The target is an EthD domain-containing protein.

Target sequence: MPLKLWISREEEAEIPNFKNHEEARKYFKERYGDAFQLSEPFKVDGEQVYSYMYIVDKEKFNEMQKYMEKHNTRLINAGDPETQGFMESYQSILIFEDGRLSITH

Starting nanobody, numbered sequentially along the chain: QVQLQESGGGLVQAGGSLRLSCTYSGQIGSINILGWFRQAPGKERETVATILASGGGTQYADAVKGRFTISRDNAKDTVYLEMNSLKPEDTAVYYCASLVALSPFALEWNWGQGTQVTVSS

Predicted structure:
């Protein structure tokens, strides 16, 4: 039940190359506005990576946040029927310091 | 969950070649990065090569640049490591790994069992 469309593989292929994280962040923020939000940065092999979410189903995403608060967890247990639809409510976008992207499909 | 199954390790002479394979299955849409890592005895695990789940975006450790190639076959859900011009210092357990999203706030590396590569002089 997404209210917005996921970024397709075809759309991803047309995204320009970015020089750095800030250039990529600005591109997505301009296109997706408040649906594009930072979750938190982390490191991969000592390299800084910024994890973003593109929220496509706001109601389901809010249910997921309530679930995480209720269970005092940041993890989604895919075997729990209560979590059905949570992972489909957003699309993960990773942006590296050098501007590289990883978008989940 | 994402499952990883490795193959292709073994004993090879210096200067030789070896191809590692890793088949991934399960919730593969949650994979952000695929990679090969290695750990020699007494050392920390280190990155060998990574590739973005979207394709492209390859990265290599300096020690393997020009000798190793990471690639994907989307039709087979398999990531490869082609290792050429092997050296004794490449001897290690090689791990296939995927960086998977468990929630918007939790990304974790998911690891294969590892496969031994031994390069004799």
């Amino acid at each position: 039940m997404p209210l917005k469309l996921w970024i397709s593989r075809e759309e991803e292929a047309e995204i320009p190359n970015f020089k750095n994280h800030e250039e990529a962040r600005k591109y997505f923020k301009e296109r997706y506005g408040d649906a594009f939000q930072l979750s938190e940065p982390f490191k991969v092999d000592g390299e800084q990576v910024y994890s973003y979410m593109y929220i496509v189903d706001k109601e389901k995403f809010n249910e997921m946040q309530k679930y995480m608060e209720k269970h005092n967890t940041r993890l989604i247990n895919a075997g729990d029927p209560e979590t059905q639809g949570f992972m489909e409510s957003y699309q993960s976008i990773l942006i590296f310091e050098d501007g590289r992207l990883s978008i989940t499909h | 969950q994402v499952q990883l199954q490795e193959s292709g390790g073994g004993l090879v002479q210096a200067g030789g070649s070896l191809r590692l394979s890793c088949t991934y299955s399960g919730q593969i849409g949650s994979i952000n990065i695929l990679g090969w890592f290695r750990q020699a005895p007494g050392k920390e695990r280190e990155t060998v090569a990574t590739i973005l789940a979207s394709g492209g975006g390859t990265q290599y450790a300096d020690a393997v640049k020009g000798r190793f190639t990471i690639s994907r076959d989307n039709a087979k859900d398999t990531v490869y490591l082609e290792m050429n011009s092997l050296k004794p210092e490449d001897t290690a357990v090689y791990y296939c790994a995927s960086l998977v999203a468990l929630s918007p706030f939790a990304l974790e590396w998911n690891w294969g069992q590892g496969t031994q590569v031994t390069v004799s002089s």

All structures and outcomes described here are computed predictions, and none has been verified by measurement.

## Variant 1: I31L, N32L, L52V

In the starting binder, Ile31 has no stable contact, Asn32 rests on target Leu94 and hydrogen-bonds through its backbone to Ser102, and Leu52 lies against target Phe96 and Ser102. With I31L, N32L and L52V, the design is probably a far better binder, and all three are carried forward.

Leu32 keeps the backbone bond and spreads across target Leu94, Ser102 and Thr104, while binder Gly29 gains a backbone pairing with target His105. Leu31 only grazes the surface, and Val52 keeps the old partners. Broader packing at position 32 is a plausible cause, although it is not isolated.

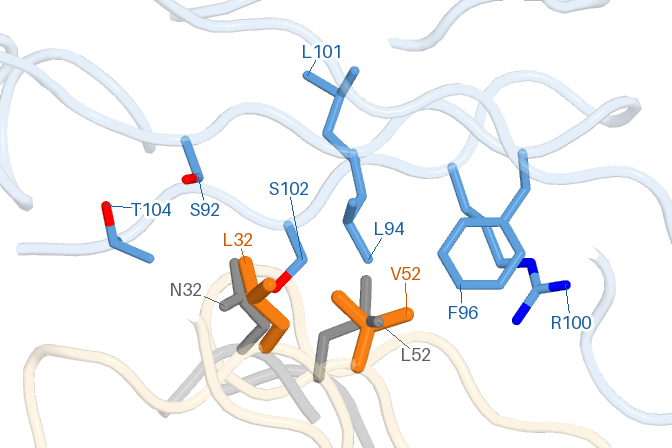
N32L and L52V near target Leu94, Phe96 and Ser102, with old side chains gray, new ones orange and target residues blue. Only one of the repeated predictions is pictured each time, with dashes for its possible hydrogen bonds; a bond that most other predictions lack is treated as absent in the text.

## Variant 2: L32Y, S54D, L107Y

These substitutions replace binder Leu32, on the target's Leu94 patch; Ser54, hydrogen-bonded to target Glu12 and the Ile103 backbone; and Leu107, on target Phe42. The binder is now predicted to bind far less readily than the best design so far.

Tyr32 bonds to target Ser92, Asp54 forms a salt bridge with target Arg9, and Tyr107 bonds to target Ser39 and Ser51. However, binder Gly29 loses its pairing and Ile33 leaves target Leu94 and Phe96, suggesting that the polar gains cannot repay a displaced CDR1.

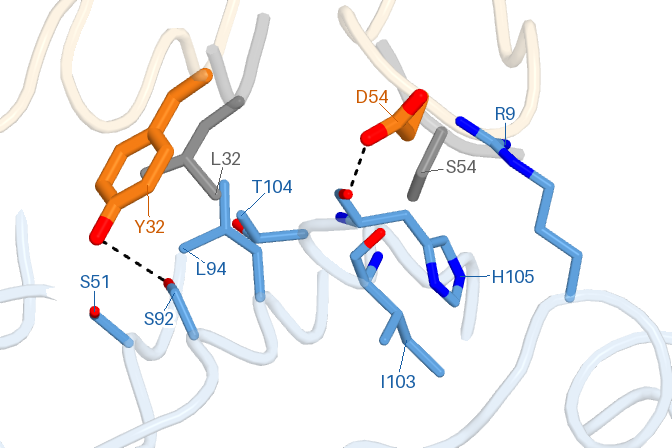
L32Y and S54D near target Arg9, Ser92 and Leu94.

## Variant 3: G29S, L99V

Binder Gly29 pairs with the backbone of target His105, and Leu99 rests on target Phe42. If the binder undergoes G29S and L99V, the complex is predicted to form less readily.

Val99 still reaches Phe42, but Ser29 loses the pairing and merely brushes target Thr104 and His105. Serine may favor a loop shape poorly suited to that bond.

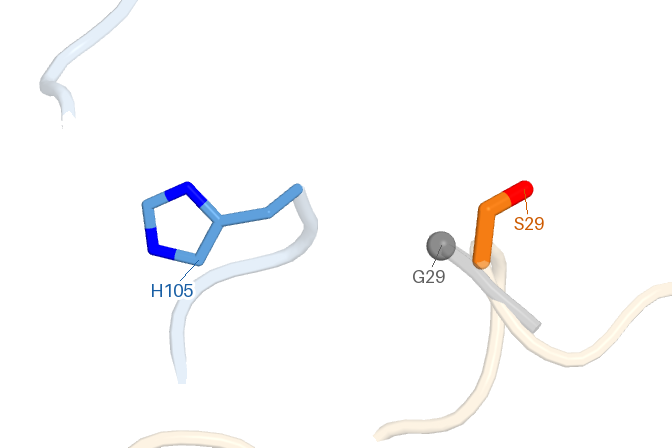
G29S beside target His105.

## Variant 4: Q59Y, A101R, F105Y

Before substitution, binder Gln59 hydrogen-bonds to target Arg100, Ala101 skims target Met87, Ser92 and Thr104, and Phe105 lies against target Met53 and Met68. This variant is predicted to bind much worse.

Tyr59 lies along Arg100, Arg101 bonds to target Ser51 and Ser92, and Tyr105 trades Met53 for a bond to target Gln65. Binder Gly29 again loses its pairing. Larger polar groups in CDR3 may shift the binder enough to disturb CDR1.

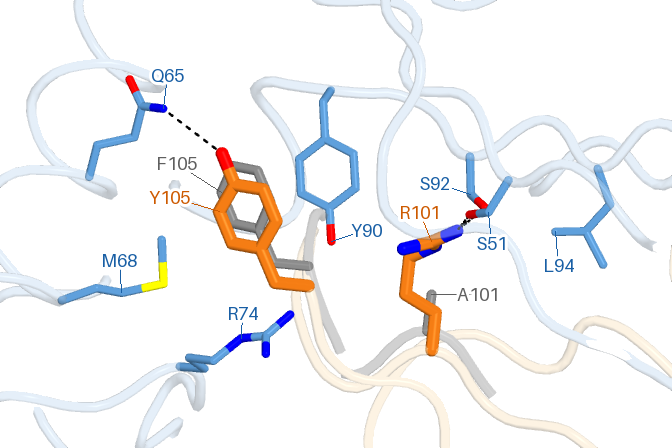
F105Y and A101R near target Ser51, Gln65, Met68 and Ser92.

## Variant 5: V52L, G55R

Binder Val52 contacts target Phe96 and Ser102, whereas Gly55 scarcely reaches target Glu12 and Leu101. Against the best design so far, V52L with G55R is computed to be far better, and both are kept.

Arg55 lies along target Glu12 and Leu101, hydrogen-bonding to Asn17 and the backbones of Glu12, Ile15 and Pro16. The restored Leu52 meets target Phe96 and Arg100. Arginine's long, donor-rich side chain suits exposed backbone carbonyls and may explain the gain, though Leu52 could contribute.

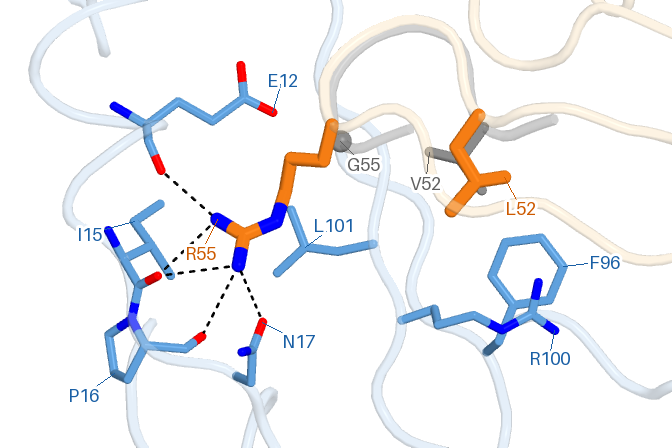
G55R and V52L near target Glu12, Ile15, Pro16, Asn17 and Phe96.

## Variant 6: L32I, A53R, Q59W

Binder Leu32 now covers target Leu94 and Ser102 through Thr104, Ala53 grazes target Ser102, and Gln59 rests on target Arg100. Together, L32I, A53R and Q59W are expected to lower affinity sharply.

Ile32 no longer packs against Ser102 or Ile103, Arg53 approaches the similarly charged target Arg9, and Trp59 finds no lasting partner. Isoleucine, which branches close to the backbone, may fit less well, with charge repulsion a possible further cost.

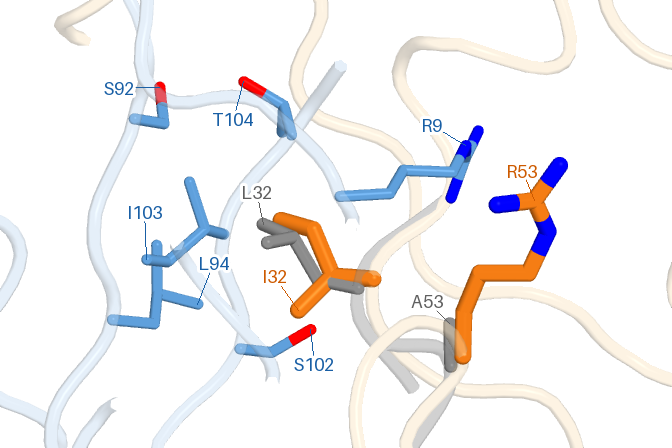
L32I and A53R near target Arg9, Leu94 and Ser102.

## Variant 7: L31I, A53K, F105L, L107I

Binder Leu31 and Ala53 lightly touch target Thr104 and Ser102, respectively. Phe105 sits on target Met53 and Met68, and Leu107 on target Phe42. The four substitutions probably make a better binder, and all are carried forward.

Leu105 fits against target Met68 and Arg74, while binder Pro104 gains target Met68, Ala106 gains target Arg74, and the Ser103 backbone bonds to target Tyr90. Ile107 retains Phe42, and Ile31 has no stable contact. The smaller residue at 105 may let CDR3 settle closer. Lys53 sits near the positive target Arg9, which offers no explanation for the gain.

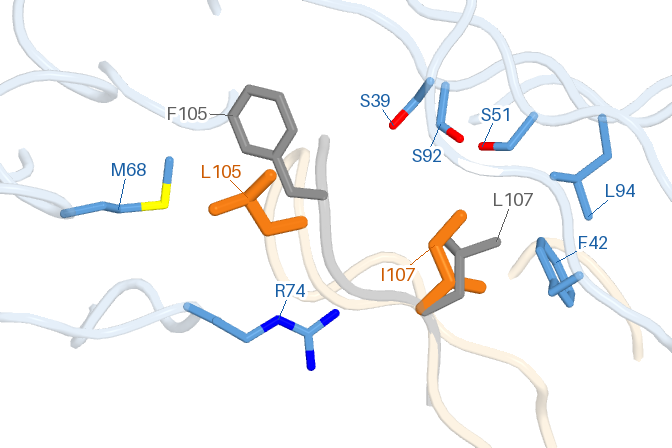
F105L and L107I near target Phe42, Met68 and Arg74.

## Variant 8: S30F, L32F

Phenylalanines replace binder Ser30, which grazes target Thr104, and Leu32, which covers the target's Leu94 patch. The binder is now predicted to engage the target less readily.

Phe30 reaches target Trp6 and Met87, and Phe32 exchanges target Ile103 for Ser92. Elsewhere, binder Thr47 and Ala106 lose their packing against target Asp45 and Arg74, respectively. Accommodating the rings may loosen distant parts of the interface.

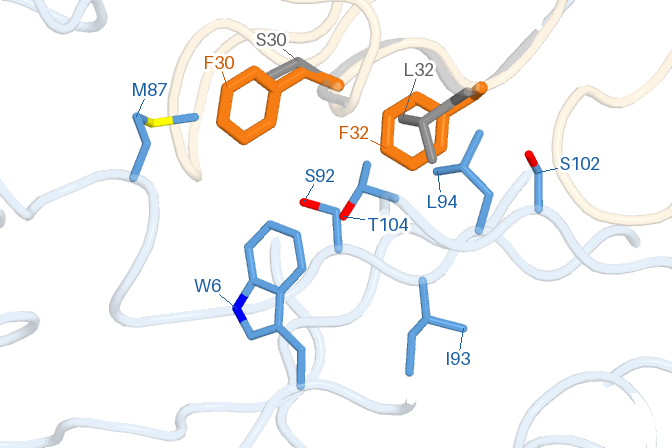
L32F and S30F near target Trp6, Met87 and Leu94.

## Variant 9: L32F, S103N

Here L32F, on the same patch, accompanies S103N. Binder Ser103 hydrogen-bonds to the target Arg74 backbone and, through its own backbone, to target Tyr90. With these changes, the complex is predicted to form far less readily.

Phe32 again leaves target Ile103, this time adding Ser92 and Ile93. Asn103 keeps the Arg74 bond and touches target Met68 but loses Tyr90, while binder Leu102 leaves target Leu75. Both sites may have little room for added bulk.

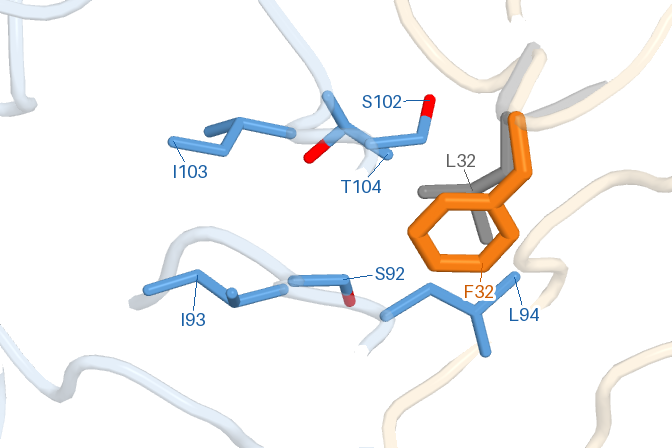
L32F near target Ser92, Ile93, Leu94 and Ile103.

## Variant 10: S30T, I33R, R55E, S103E

Binder Ser30 skims target Thr104, Ile33 contacts target Val44 and Phe96, Arg55 grips the target's Glu12 to Asn17 segment, and Ser103 bonds to target Arg74 and Tyr90. The variant is predicted to bind far worse.

No reliable binding arrangement emerges, so its contacts are unknown. Plausibly, Arg33 brings charge onto a hydrophobic patch, while glutamates at 55 and 103 cannot donate hydrogen bonds as their predecessors can.

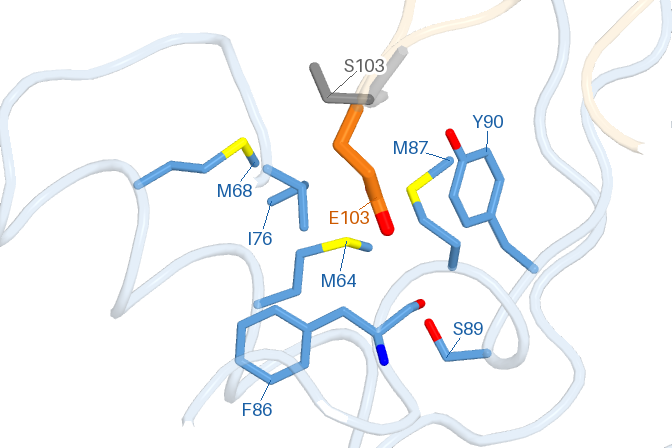
S103E near target Met64, Met68 and Tyr90, with the variant laid onto the earlier design's pose.

## Variant 11: L32F, K53A, R55G, I107L

L32F again alters the contact with the target's Leu94 patch, while three binder residues revert: Lys53 near target Arg9, Arg55 on the target's Glu12 segment, and Ile107 on target Phe42. Relative to the best design so far, the computed result is far worse.

Phe32 swaps target Ile103 for Ser92, Ala53 grazes target Ser102, and Leu107 keeps Phe42. Gly55 holds nothing, and neighboring Ser54 loses its hydrogen bonds. Release of CDR2 probably outweighs any relief of repulsion at position 53.

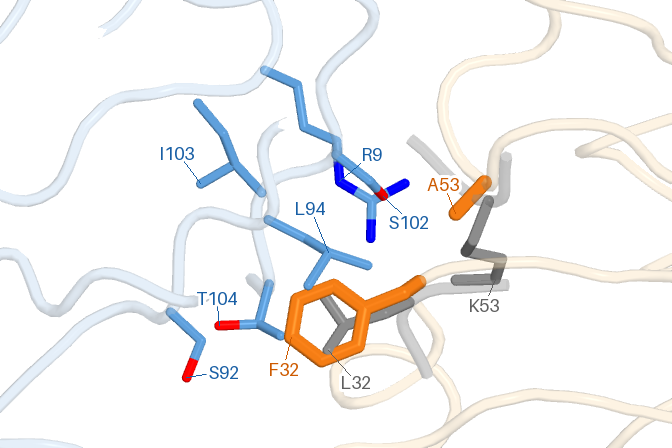
L32F and K53A near target Arg9, Leu94 and Ser102.

## Variant 12: S54F, R55K

Binder Ser54 bonds to target Glu12 and Ile103, and Arg55 to target Glu12, Ile15, Pro16 and Asn17. S54F and R55K are expected to leave affinity about the same, and they are not adopted.

Phe54 lies against target Arg9, Glu12 and Ala13, while Lys55 bonds to the backbones of target Glu12, Ala13 and Ile15. Lysine appears to preserve much of arginine's role, and ring packing may offset the lost serine bonds.

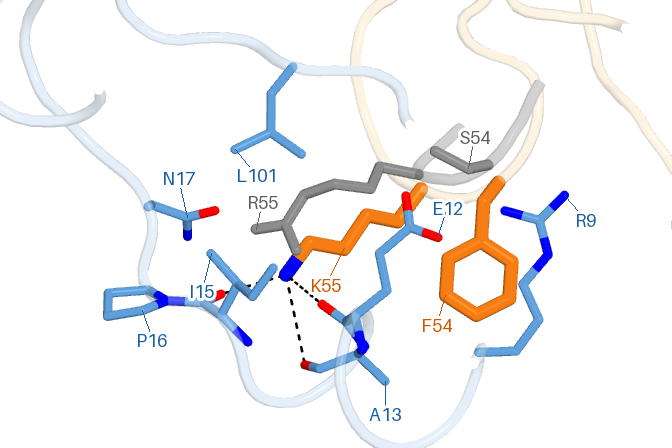
R55K and S54F near target Arg9, Glu12, Ala13 and Ile15.

## Variant 13: L52W, Q59D, A106L

Binder Leu52 contacts target Phe96, Arg100 and Leu101; Gln59 rests on target Arg100; and Ala106 touches target Arg74. The substituted design is probably a worse binder.

Trp52 keeps the same partners, Asp59 forms a salt bridge with Arg100, and Leu106 adds target Leu75. These contacts do not explain the decline.

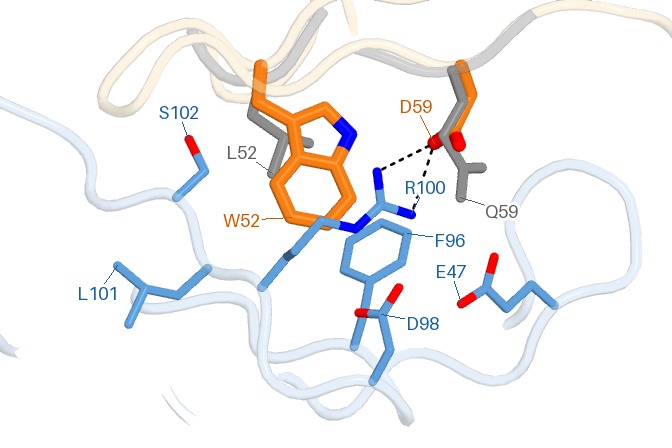
L52W and Q59D near target Phe96, Asp98 and Arg100.

## Variant 14: Q27W, G29S, R55N, L99W

Binder Gln27 grazes target Ala78, Gly29 pairs with target His105, Arg55 holds the target's Glu12 segment, and Leu99 meets target Phe42. With all four replaced, the binder is modelled as binding much less readily.

Trp27 covers target Ile76, Ala78 and Met87, and Trp99 adds target Val44. Ser29, however, loses the pairing, and Asn55 bonds only to the target Leu101 backbone. Asparagine seems too short to replace arginine, and the added packing apparently cannot compensate.

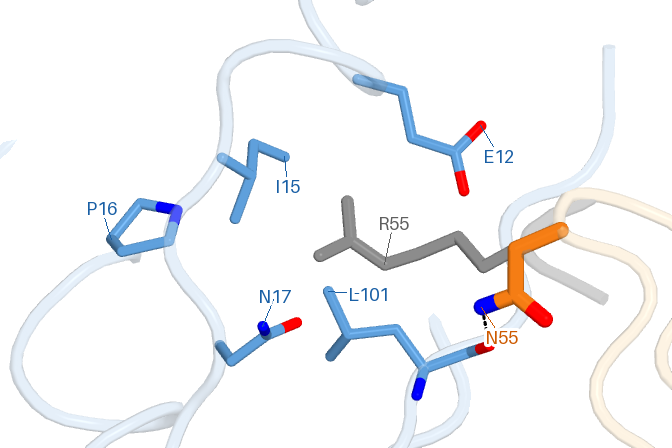
R55N near target Glu12, Asn17 and Leu101.

## Variant 15: Q27R, S54Y, P104A

Binder Gln27 brushes target Ala78, and Ser54 bonds to target Glu12 and Ile103. Pro104 nestles among target Phe61, Met64, Met68 and Tyr90, its backbone bonded to target Ser39. If the binder takes these substitutions, the complex is expected to form less readily.

Arg27 gains a salt bridge with target Glu88, and Tyr54 rests on target Arg9, Glu12 and His105. Ala104 loses the methionines and Ser39, so an underfilled hydrophobic pocket is a likely cost.

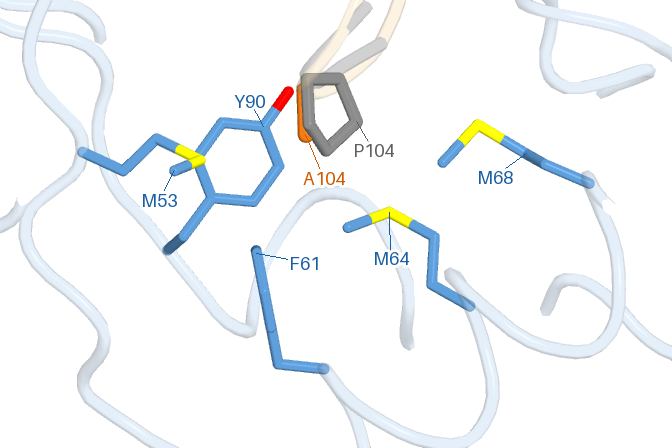
P104A among target Phe61, Met64, Met68 and Tyr90.

## Variant 16: G29P, L99Y, P104R, W109I

Binder Gly29 pairs with target His105, Leu99 contacts target Phe42, Pro104 fills its pocket, and Trp109 skims target Val44. This variant is predicted to bind much worse.

Pro29 preserves the pairing, Tyr99 adds Val44, and Ile109 has no stable partner. Arg104 reaches target Glu40 and Met53 but abandons Phe61, Met64, Met68 and Tyr90, probably because a charged side chain is poorly accommodated among them.

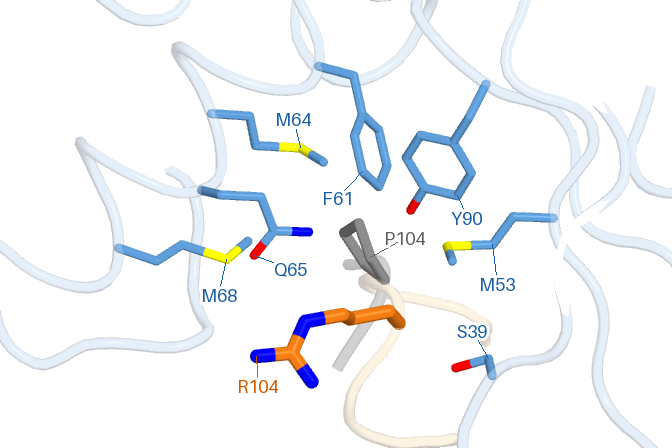
P104R near target Ser39, Met53, Phe61 and Tyr90.

## Variant 17: L52W, S103V, L105M

Binder Leu52 lies on target Phe96, Arg100 and Leu101; Ser103 bonds to target Arg74 and Tyr90; and Leu105 contacts target Met68 and Arg74. Compared with the best design so far, the variant is computed to be far worse.

It cannot be placed on the target with confidence. Valine lacks serine's hydroxyl and may unsettle CDR3, but the other substitutions could share responsibility.

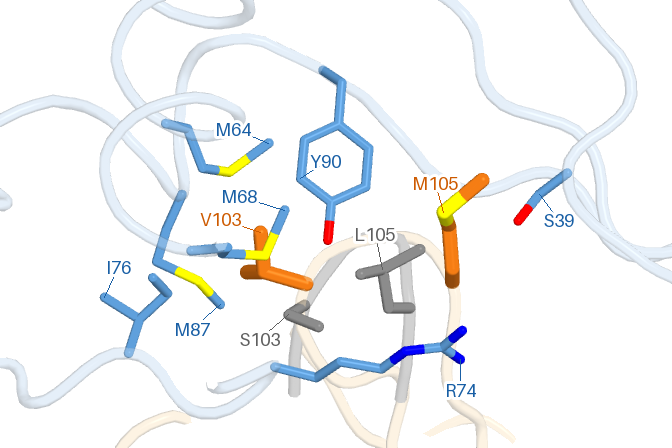
S103V and L105M with target Met68, Arg74 and Tyr90.

## Variant 18: P104M, I107P

Binder Pro104 occupies the pocket around target Phe61, and Ile107 rests on target Phe42. P104M and I107P are expected to lower affinity.

Met104 gains target Met53 and Gln65 but loses Met64 and Tyr90, while Pro107 adds target Ser51. Binder Leu102 leaves target Leu75, and Ser103 loses its bond to target Arg74. This rearrangement suggests that loop shape matters alongside hydrophobicity.

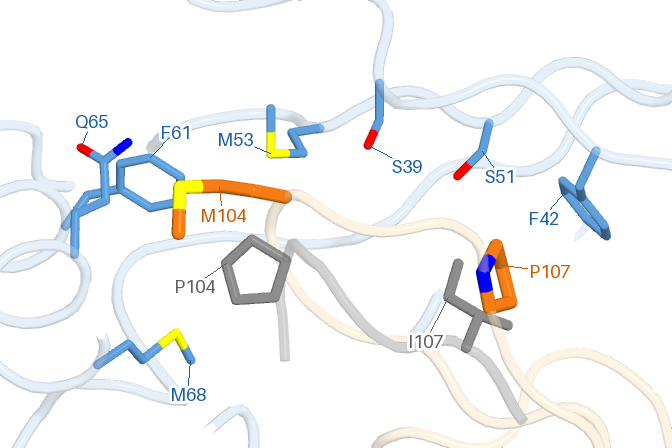
P104M and I107P near target Phe42, Met53 and Phe61.

## Variant 19: S30E, I33V, L99F, L102D

Binder Ser30 grazes target Thr104, Ile33 spans target Val44 and Phe96, Leu99 meets target Phe42, and Leu102 meets target Leu75. These substitutions probably yield a far worse binder.

Glu30 remains peripheral and Phe99 adds target Val44 and Leu94, but Val33 only brushes target Leu94 and Phe96. Asp102 sets a charge against Leu75, and binder Ser103 loses its bond to target Tyr90. Poorer hydrophobic matching at positions 33 and 102 is a reasonable explanation.

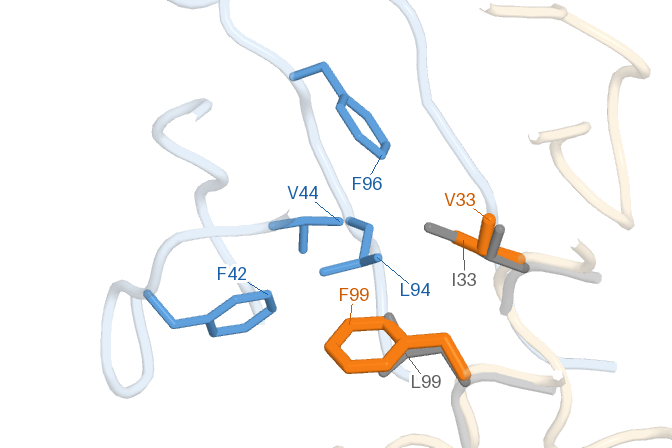
L99F and I33V near target Phe42, Val44, Leu94 and Phe96.

## The final design and the target's preferences

The best design overall is variant 7, which is predicted to bind far better than the starting nanobody. It carries N32L, A53K, G55R, F105L and L107I, positions 31 and 52 having returned to their original residues.

Final sequence: QVQLQESGGGLVQAGGSLRLSCTYSGQIGSILILGWFRQAPGKERETVATILKSRGGTQYADAVKGRFTISRDNAKDTVYLEMNSLKPEDTAVYYCASLVALSPLAIEWNWGQGTQVTVSS

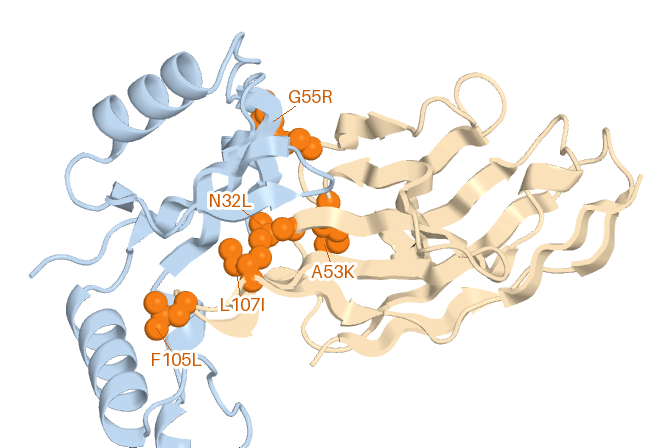
The final complex, with the target pale blue, the binder pale orange and side chains that differ from the start as orange spheres.

Because the substitutions come in groups, preferences at single positions remain inferences. In CDR1, the predictions favor leucine at 32 across the target strands bearing Leu94 and Ser102, isoleucine at 33 against target Val44 and Phe96, and a backbone at 29 that pairs with target His105. In CDR2, they favor an aliphatic residue at 52 on target Phe96 and a long, positive hydrogen-bond donor at 55, arginine or perhaps lysine, for the target backbone around Glu12 and Ile15.

In CDR3, they favor a small hydroxyl-bearing serine at 103 for the target Arg74 backbone and proline at 104 in the target's aromatic and methionine pocket. Medium aliphatic side chains complete the interface, with binder positions 99 and 107 on target Phe42, 102 on target Leu75, and 105 on target Met68.

The predictions disfavor designs with aromatic rings at 32, short or acidic residues at 55, or charges at 33 and 102 through 104. Extra peripheral contacts generally fail to compensate when the central packing or the backbone hydrogen bonds are lost.